# Mutating a nanobody against ribosomal protein L7Ae/L30e/S12e/Gadd45

The target was the ribosomal protein L7Ae/L30e/S12e/Gadd45 from Bacillota.

Target sequence: MTQKAYDMLGLAQRAGKLISGEAAVEANLHKGKGKLVILANDASARTKNKFIQLAGLTGVQHIIAGDKMRFGISLGKSPRSVLCITDEGFARRIKELFSSNL

Starting nanobody, numbered sequentially along the chain: EVQLVESGGGLVQPGGSLRLSCAASGFTFSEYQMGWFRQAPGQEREFVALILWNGGRTDYSDSAKGRFTISRDNAKNTVYLQMNSLKPEDTGVYFCAADLSVTPEREPRYWVYWGQGTQVTVSS

In silico complex, binder last:
Amino acid sequence: MTQKAYDMLGLAQRAGKLISGEAAVEANLHKGKGKLVILANDASARTKNKFIQLAGLTGVQHIIAGDKMRFGISLGKSPRSVLCITDEGFARRIKELFSSNL
Amino acid sequence: EVQLVESGGGLVQPGGSLRLSCAASGFTFSEYQMGWFRQAPGQEREFVALILWNGGRTDYSDSAKGRFTISRDNAKNTVYLQMNSLKPEDTGVYFCAADLSVTPEREPRYWVYWGQGTQVTVSS
């Protein structure tokens, strides 16, 4: 995961377009407001499985990338296992950053 | 209802070729990573190939590299696997799968939708 991708997470957080943490992300997805789920590589298999399934049931794309500590640093928070982007513009930009490494 | 329907399997001699097709319905095909997995008797399902939702990246297992080519046609909601230089070790049931990951995902348990599979037998 590139520094540009981490910087984009910080921008989304400051814009109020990113939710972080398992409980908050789960609630947000149930409300139908999620646009992209991001899971840390070092999240537990149980956490990854839960949120991949929940994202899938709600039709939301996901990324497994980065790590919990770097997510926390980028957001100005403690380490985070799961993030959710709630804005389509930010979600599209983030997806492009991960697919443009091709 | 989501459906993934594989076709194109069959019996082929070693060194032969097959082209598998997977017709998808019930979801927005252009948002999904598509993949092929295979399972031989007594073995776990293993990754063969994947292609990202936008078609910009493909990934292959070591055994498939250089012999197999995955492609997709978003207008027809179809993913293909061209299999060349087939070996007896390629024998198994080939499954089409769909997943909402934006990056390559090789682990079967994270894939959301699965087809019923098509048999590929490589034997003299």

Every structure and binding outcome described here came from computational prediction, and none was measured.

Step 1. Introduced into the starting design, tryptophan 53 to leucine in CDR2 and leucine 100 to valine in CDR3 produced a loss in predicted binding. Both mutations made a hydrophobic side chain smaller, but neither design could be placed reliably on the target, so no contact explained the loss. The starting design remained the running best.

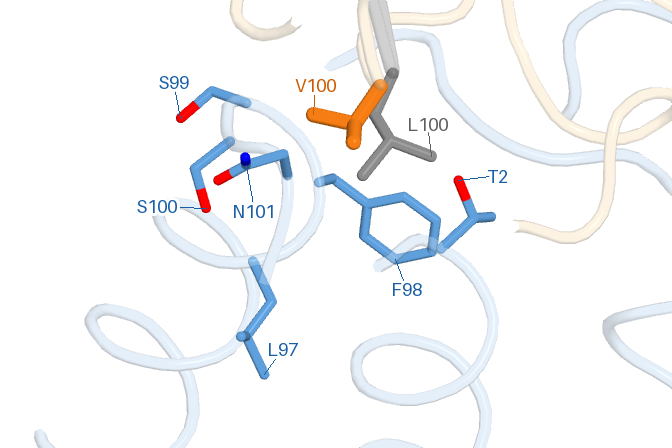
Leucine 100 to valine near target Phe98 and Ser99, with the designs superimposed, the old side chain gray, the new one orange and target residues blue. Each close-up shows one of several predicted models, with close polar atoms joined by dashes; the discussion ignores those that don't recur across predictions.

Step 2. Tryptophan 53 to glutamine and glycine 56 to tryptophan, both in CDR2, yielded a binder predicted to grip the target less firmly than the running best. The loop lost an aromatic side chain at one position and gained one at another. Its placement stayed uncertain, leaving the cause open, and the pair was dropped.

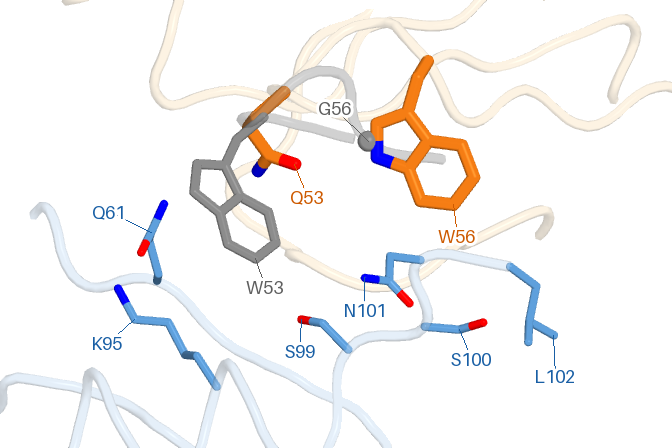
Tryptophan 53 to glutamine and glycine 56 to tryptophan, with target Gln61, Lys95 and Ser99.

Step 3. Next came serine 101 to glycine and valine 102 to isoleucine, in CDR3. This binder was computed to bind more weakly than the running best. Glycine can loosen a loop and isoleucine adds bulk, but there was no dependable complex in which to check either idea.

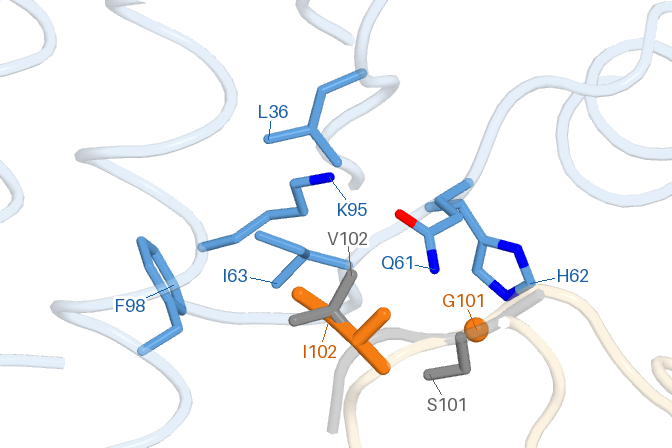
Serine 101 to glycine and valine 102 to isoleucine, with target Gln61, His62 and Ile63.

Step 4. The binder bearing valine 102 to isoleucine and tyrosine 110 to phenylalanine, both in CDR3, was predicted to stick to the target worse than the running best. Again, no clear binding arrangement emerged. Isoleucine had now appeared in two losing pairs, but never alone, so the missing tyrosine hydroxyl could equally have mattered here.

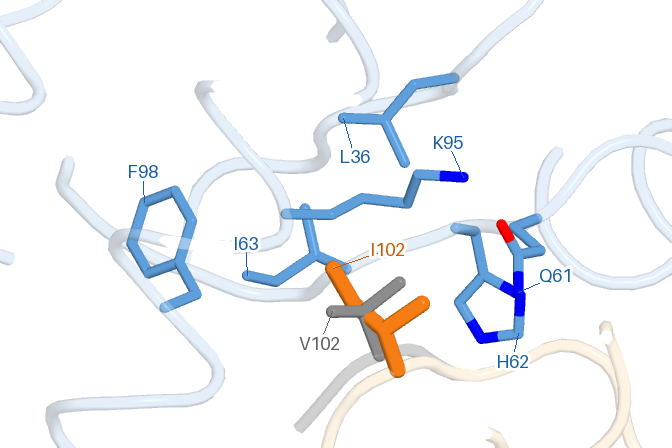
Valine 102 to isoleucine, with target Leu36, Ile63 and Phe98.

Step 5. In complex with the target, the valine 112 to leucine variant was predicted to bind more favorably than the running best. The nanobody now took up a well-defined position, with Leu112 of CDR3 resting against Gly56 in a target helix. Glycine leaves the helix surface exposed, and the longer leucine plausibly reached it where valine could not. This design became the running best.

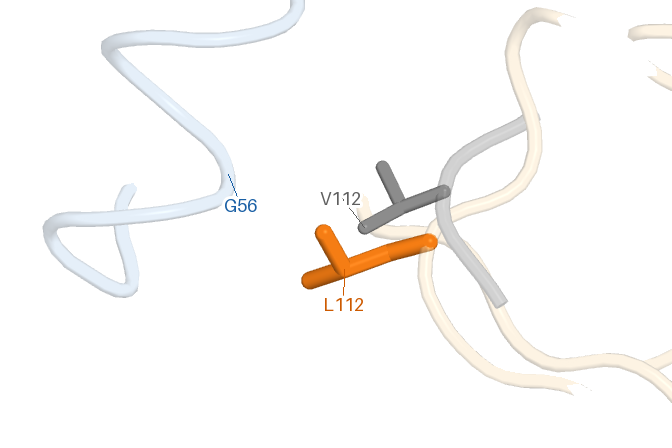
Valine 112 to leucine, with target Gly56.

Step 6. Introduced into the running best, aspartate 99 to leucine in CDR3 produced essentially no net change in predicted binding. The aspartate had only grazed target His62, whereas leucine packed against it. Hydrogen bonds also appeared from the backbone of binder Leu100 to His62, and from binder Thr103 to the backbone of target Ile64. The added contacts brought no clear benefit, and Asp99 stayed.

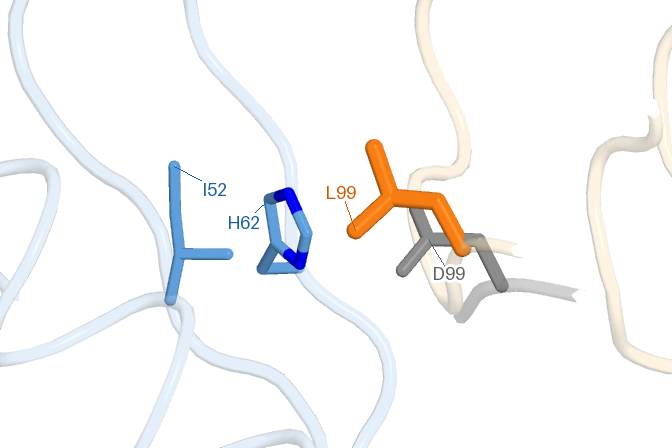
Aspartate 99 to leucine, with target Ile52 and His62.

Step 7. Leucine 112 to threonine yielded a binder expected to grip less firmly than the running best. Leucine had covered target Gly56, and with threonine the whole placement became uncertain again. Threonine is short and branched near the backbone, like the original valine, which supported the idea that this position needed nonpolar reach.

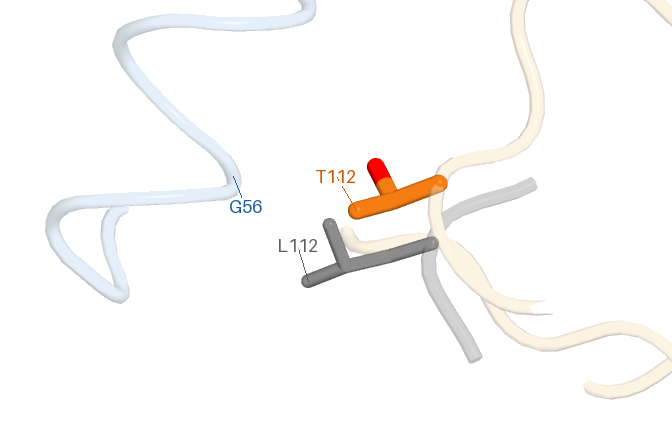
Leucine 112 to threonine, with target Gly56.

Step 8. Asparagine 54 to histidine in CDR2 was evaluated with serine 101 to threonine in CDR3. This binder was predicted to bind far more weakly than the running best. Asn54 had hydrogen-bonded to target Ser99, and Ser101 had lain against target His62. The variant had no reliable orientation, and either larger side chain might have spoiled a close fit.

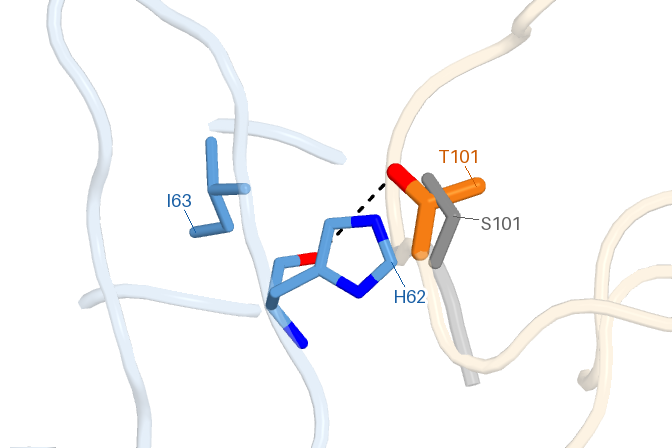
Serine 101 to threonine, with target His62 and Ile63.

Step 9. The binder bearing tryptophan 53 to threonine was computed to stick far worse than the running best. Trp53 had only brushed target Gln61, Lys95 and Ser99, yet without it the complex was no longer well defined. Such light contacts hardly explained so large a loss. Perhaps the broad ring also supported the shape of CDR2.

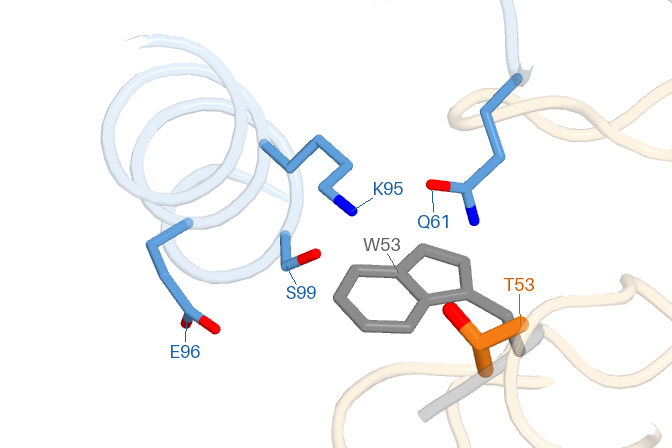
Tryptophan 53 to threonine in superimposed designs, with target Gln61, Lys95 and Ser99.

Step 10. The variant with tryptophan 53 to asparagine and leucine 112 to serine was modelled as binding far less favorably than the running best. Small polar groups replaced both the ring near target Lys95 and the leucine on target Gly56, and no trustworthy placement remained. This echoed the threonine results at both positions, though the two effects could not be separated.

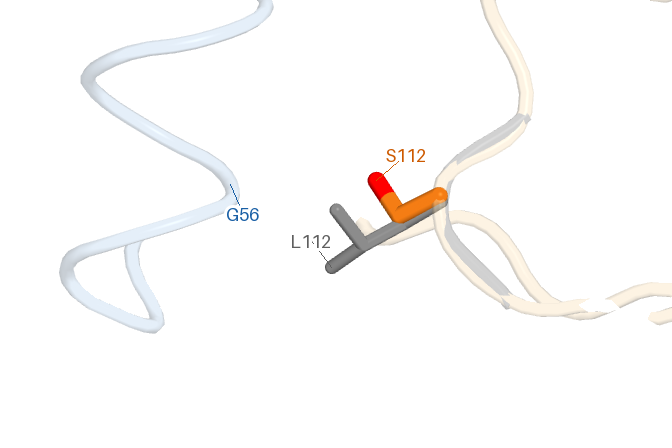
Leucine 112 to serine in superimposed designs, with target Gly56.

Step 11. Introduced into the running best, tryptophan 53 to leucine and leucine 112 to tyrosine produced a large loss in predicted binding. The nanobody again lacked a settled position, so sizeable, largely hydrophobic replacements were not enough. Leucine may have been a poor substitute for the flat tryptophan ring, or tyrosine too bulky against target Gly56.

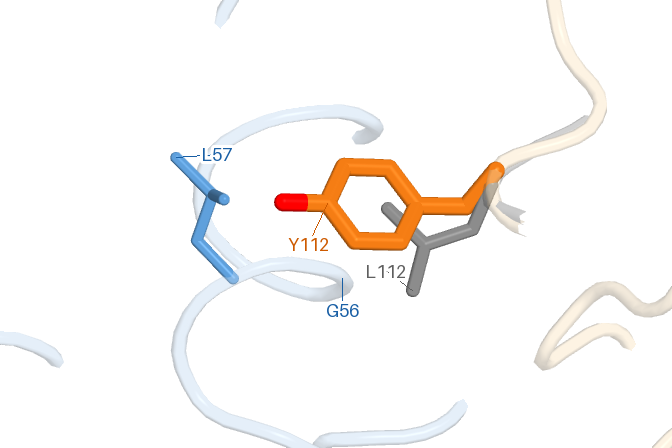
Leucine 112 to tyrosine in superimposed designs, with target Gly56 and Leu57.

Step 12. Glutamate 31 to lysine, in CDR1, yielded a binder predicted to grip more firmly than the running best. The residue kept its backbone hydrogen bond to target Gln61 and added a hydrogen bond to the backbone of target Gly59. Lysine can donate to a backbone carbonyl, as a charged glutamate cannot, which probably explained the gain. Lys31 joined Leu112 in the running best.

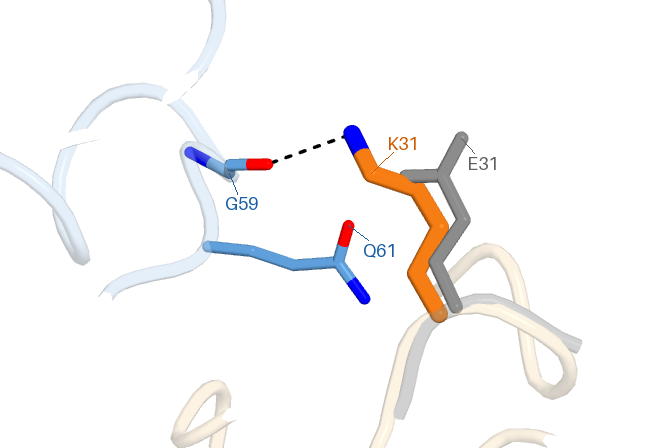
Glutamate 31 to lysine, with target Gly59 and Gln61.

Step 13. Serine 101 to glycine was evaluated with valine 102 to glycine. This binder was modelled as binding far more weakly than the running best. Ser101 had rested on target His62, while Val102 had nestled among target Gln61, His62, Ile63 and Lys95, pairing backbone to backbone with His62. The variant could not be placed with confidence. The glycines likely removed packing and slackened the stretch that lay along the target strand.

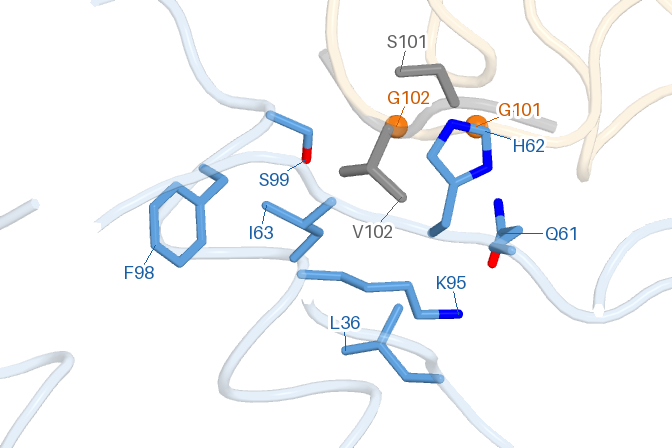
Serine 101 and valine 102 to glycine in superimposed designs, with target His62, Ile63 and Lys95.

Step 14. The binder bearing leucine 100 to isoleucine and serine 101 to tyrosine was predicted to stick far worse than the running best. Leu100 had packed along target Gly59, Val60 and Gln61 and shared a backbone hydrogen bond with His62, the residue Ser101 touched. No clear arrangement survived. Either the shifted branch of isoleucine or the large tyrosine ring could have disturbed that pairing.

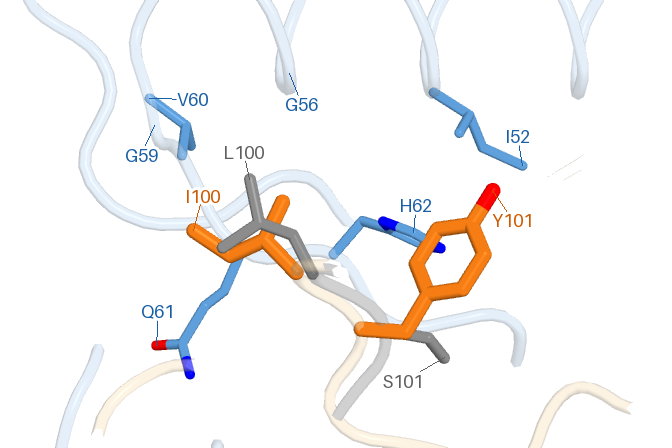
Leucine 100 to isoleucine and serine 101 to tyrosine in superimposed designs, with target Val60, Gln61 and His62.

Step 15. In complex with the target, the variant with glycine 56 to lysine in CDR2 and aspartate 99 to threonine in CDR3 was computed to bind far more favorably than the running best. Binder Gly56 had made no lasting contact, and the lysine only skimmed target Ser100. Thr99 grazed target His62, much as aspartate had. Elsewhere, binder Tyr110 gained packing against target Lys48 and Ile64, while binder Trp53 lost its packing on Lys95. The benefit may therefore have come indirectly, through a reseating of the loops. Neither mutation could be credited alone, and both were carried forward.

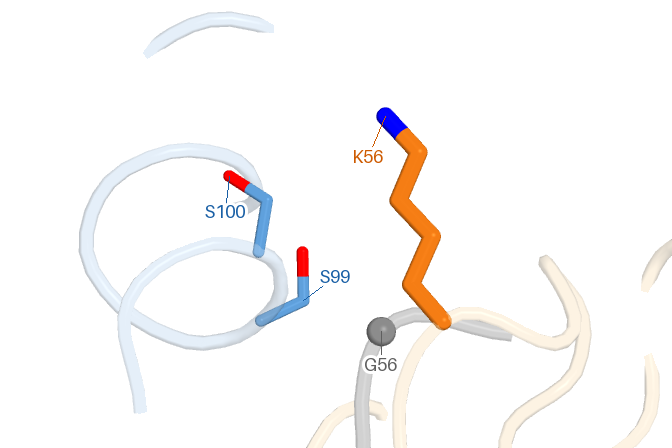
Glycine 56 to lysine, with target Ser99 and Ser100.

Step 16. Introduced into the running best, serine 101 to valine produced a large loss in predicted binding. Valine still lay against target His62. Binder Trp53 and Leu100 even gained packing on target Lys95 and Gly56, respectively, and binder Asn54 gained a hydrogen bond to target Ser99. However, binder Tyr110 lost its hold on target Lys48 and Ile64. The bulkier valine may have shifted CDR3 at the expense of those contacts, and serine was retained.

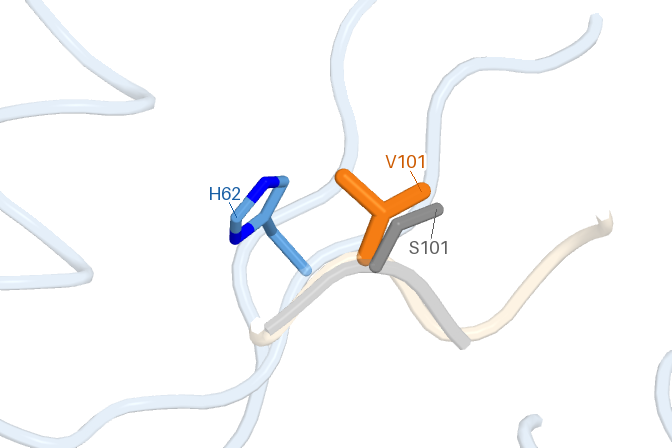
Serine 101 to valine, with target His62.

The best design overall came from step 15 and was predicted to bind far better than the start, with a confidently modelled interface. It carried glutamate 31 to lysine, glycine 56 to lysine, aspartate 99 to threonine and valine 112 to leucine.

Final sequence: EVQLVESGGGLVQPGGSLRLSCAASGFTFSKYQMGWFRQAPGQEREFVALILWNGKRTDYSDSAKGRFTISRDNAKNTVYLQMNSLKPEDTGVYFCAATLSVTPEREPRYWLYWGQGTQVTVSS

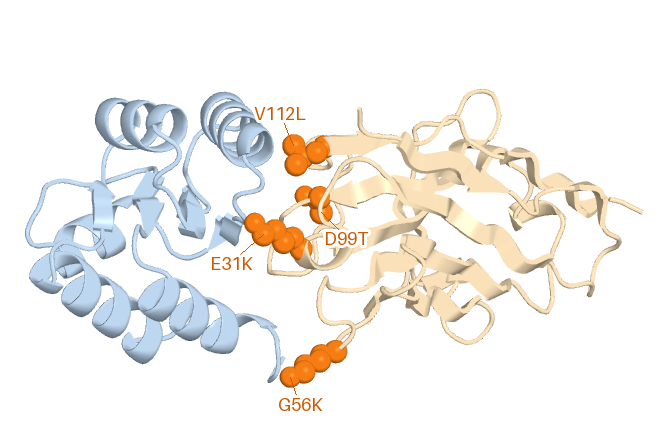
The whole final complex, with the target pale blue, the binder pale orange and side chains that differ from the start as orange spheres.

So what did this target want from a binder? The predictions favored a CDR3 laid along the target strand around His62, with nonpolar Leu100 and Val102 supplying packing and backbone hydrogen bonds, and a small serine between them. Nearby, binder Thr103 met target Phe98, the aromatic Tyr110 covered target Lys48, Ile52 and Ile64, and Leu112 now reached target Ile52 and Gln53 on the helix.

Around that core, the predictions favored a hydrogen-bond donor at binder position 31, facing the backbone of target Gly59. In CDR2, Leu52 and Trp53 lay against target Ser99, and Arg57 against target Leu102. Binder Lys56 and Thr99 were supported only as a pair.

The clearest things to avoid, on these predictions, were a short side chain at binder position 112, a small polar replacement for Trp53 and added bulk at position 101. Every variant that altered Leu100 or Val102 also fared worse, though always alongside another mutation.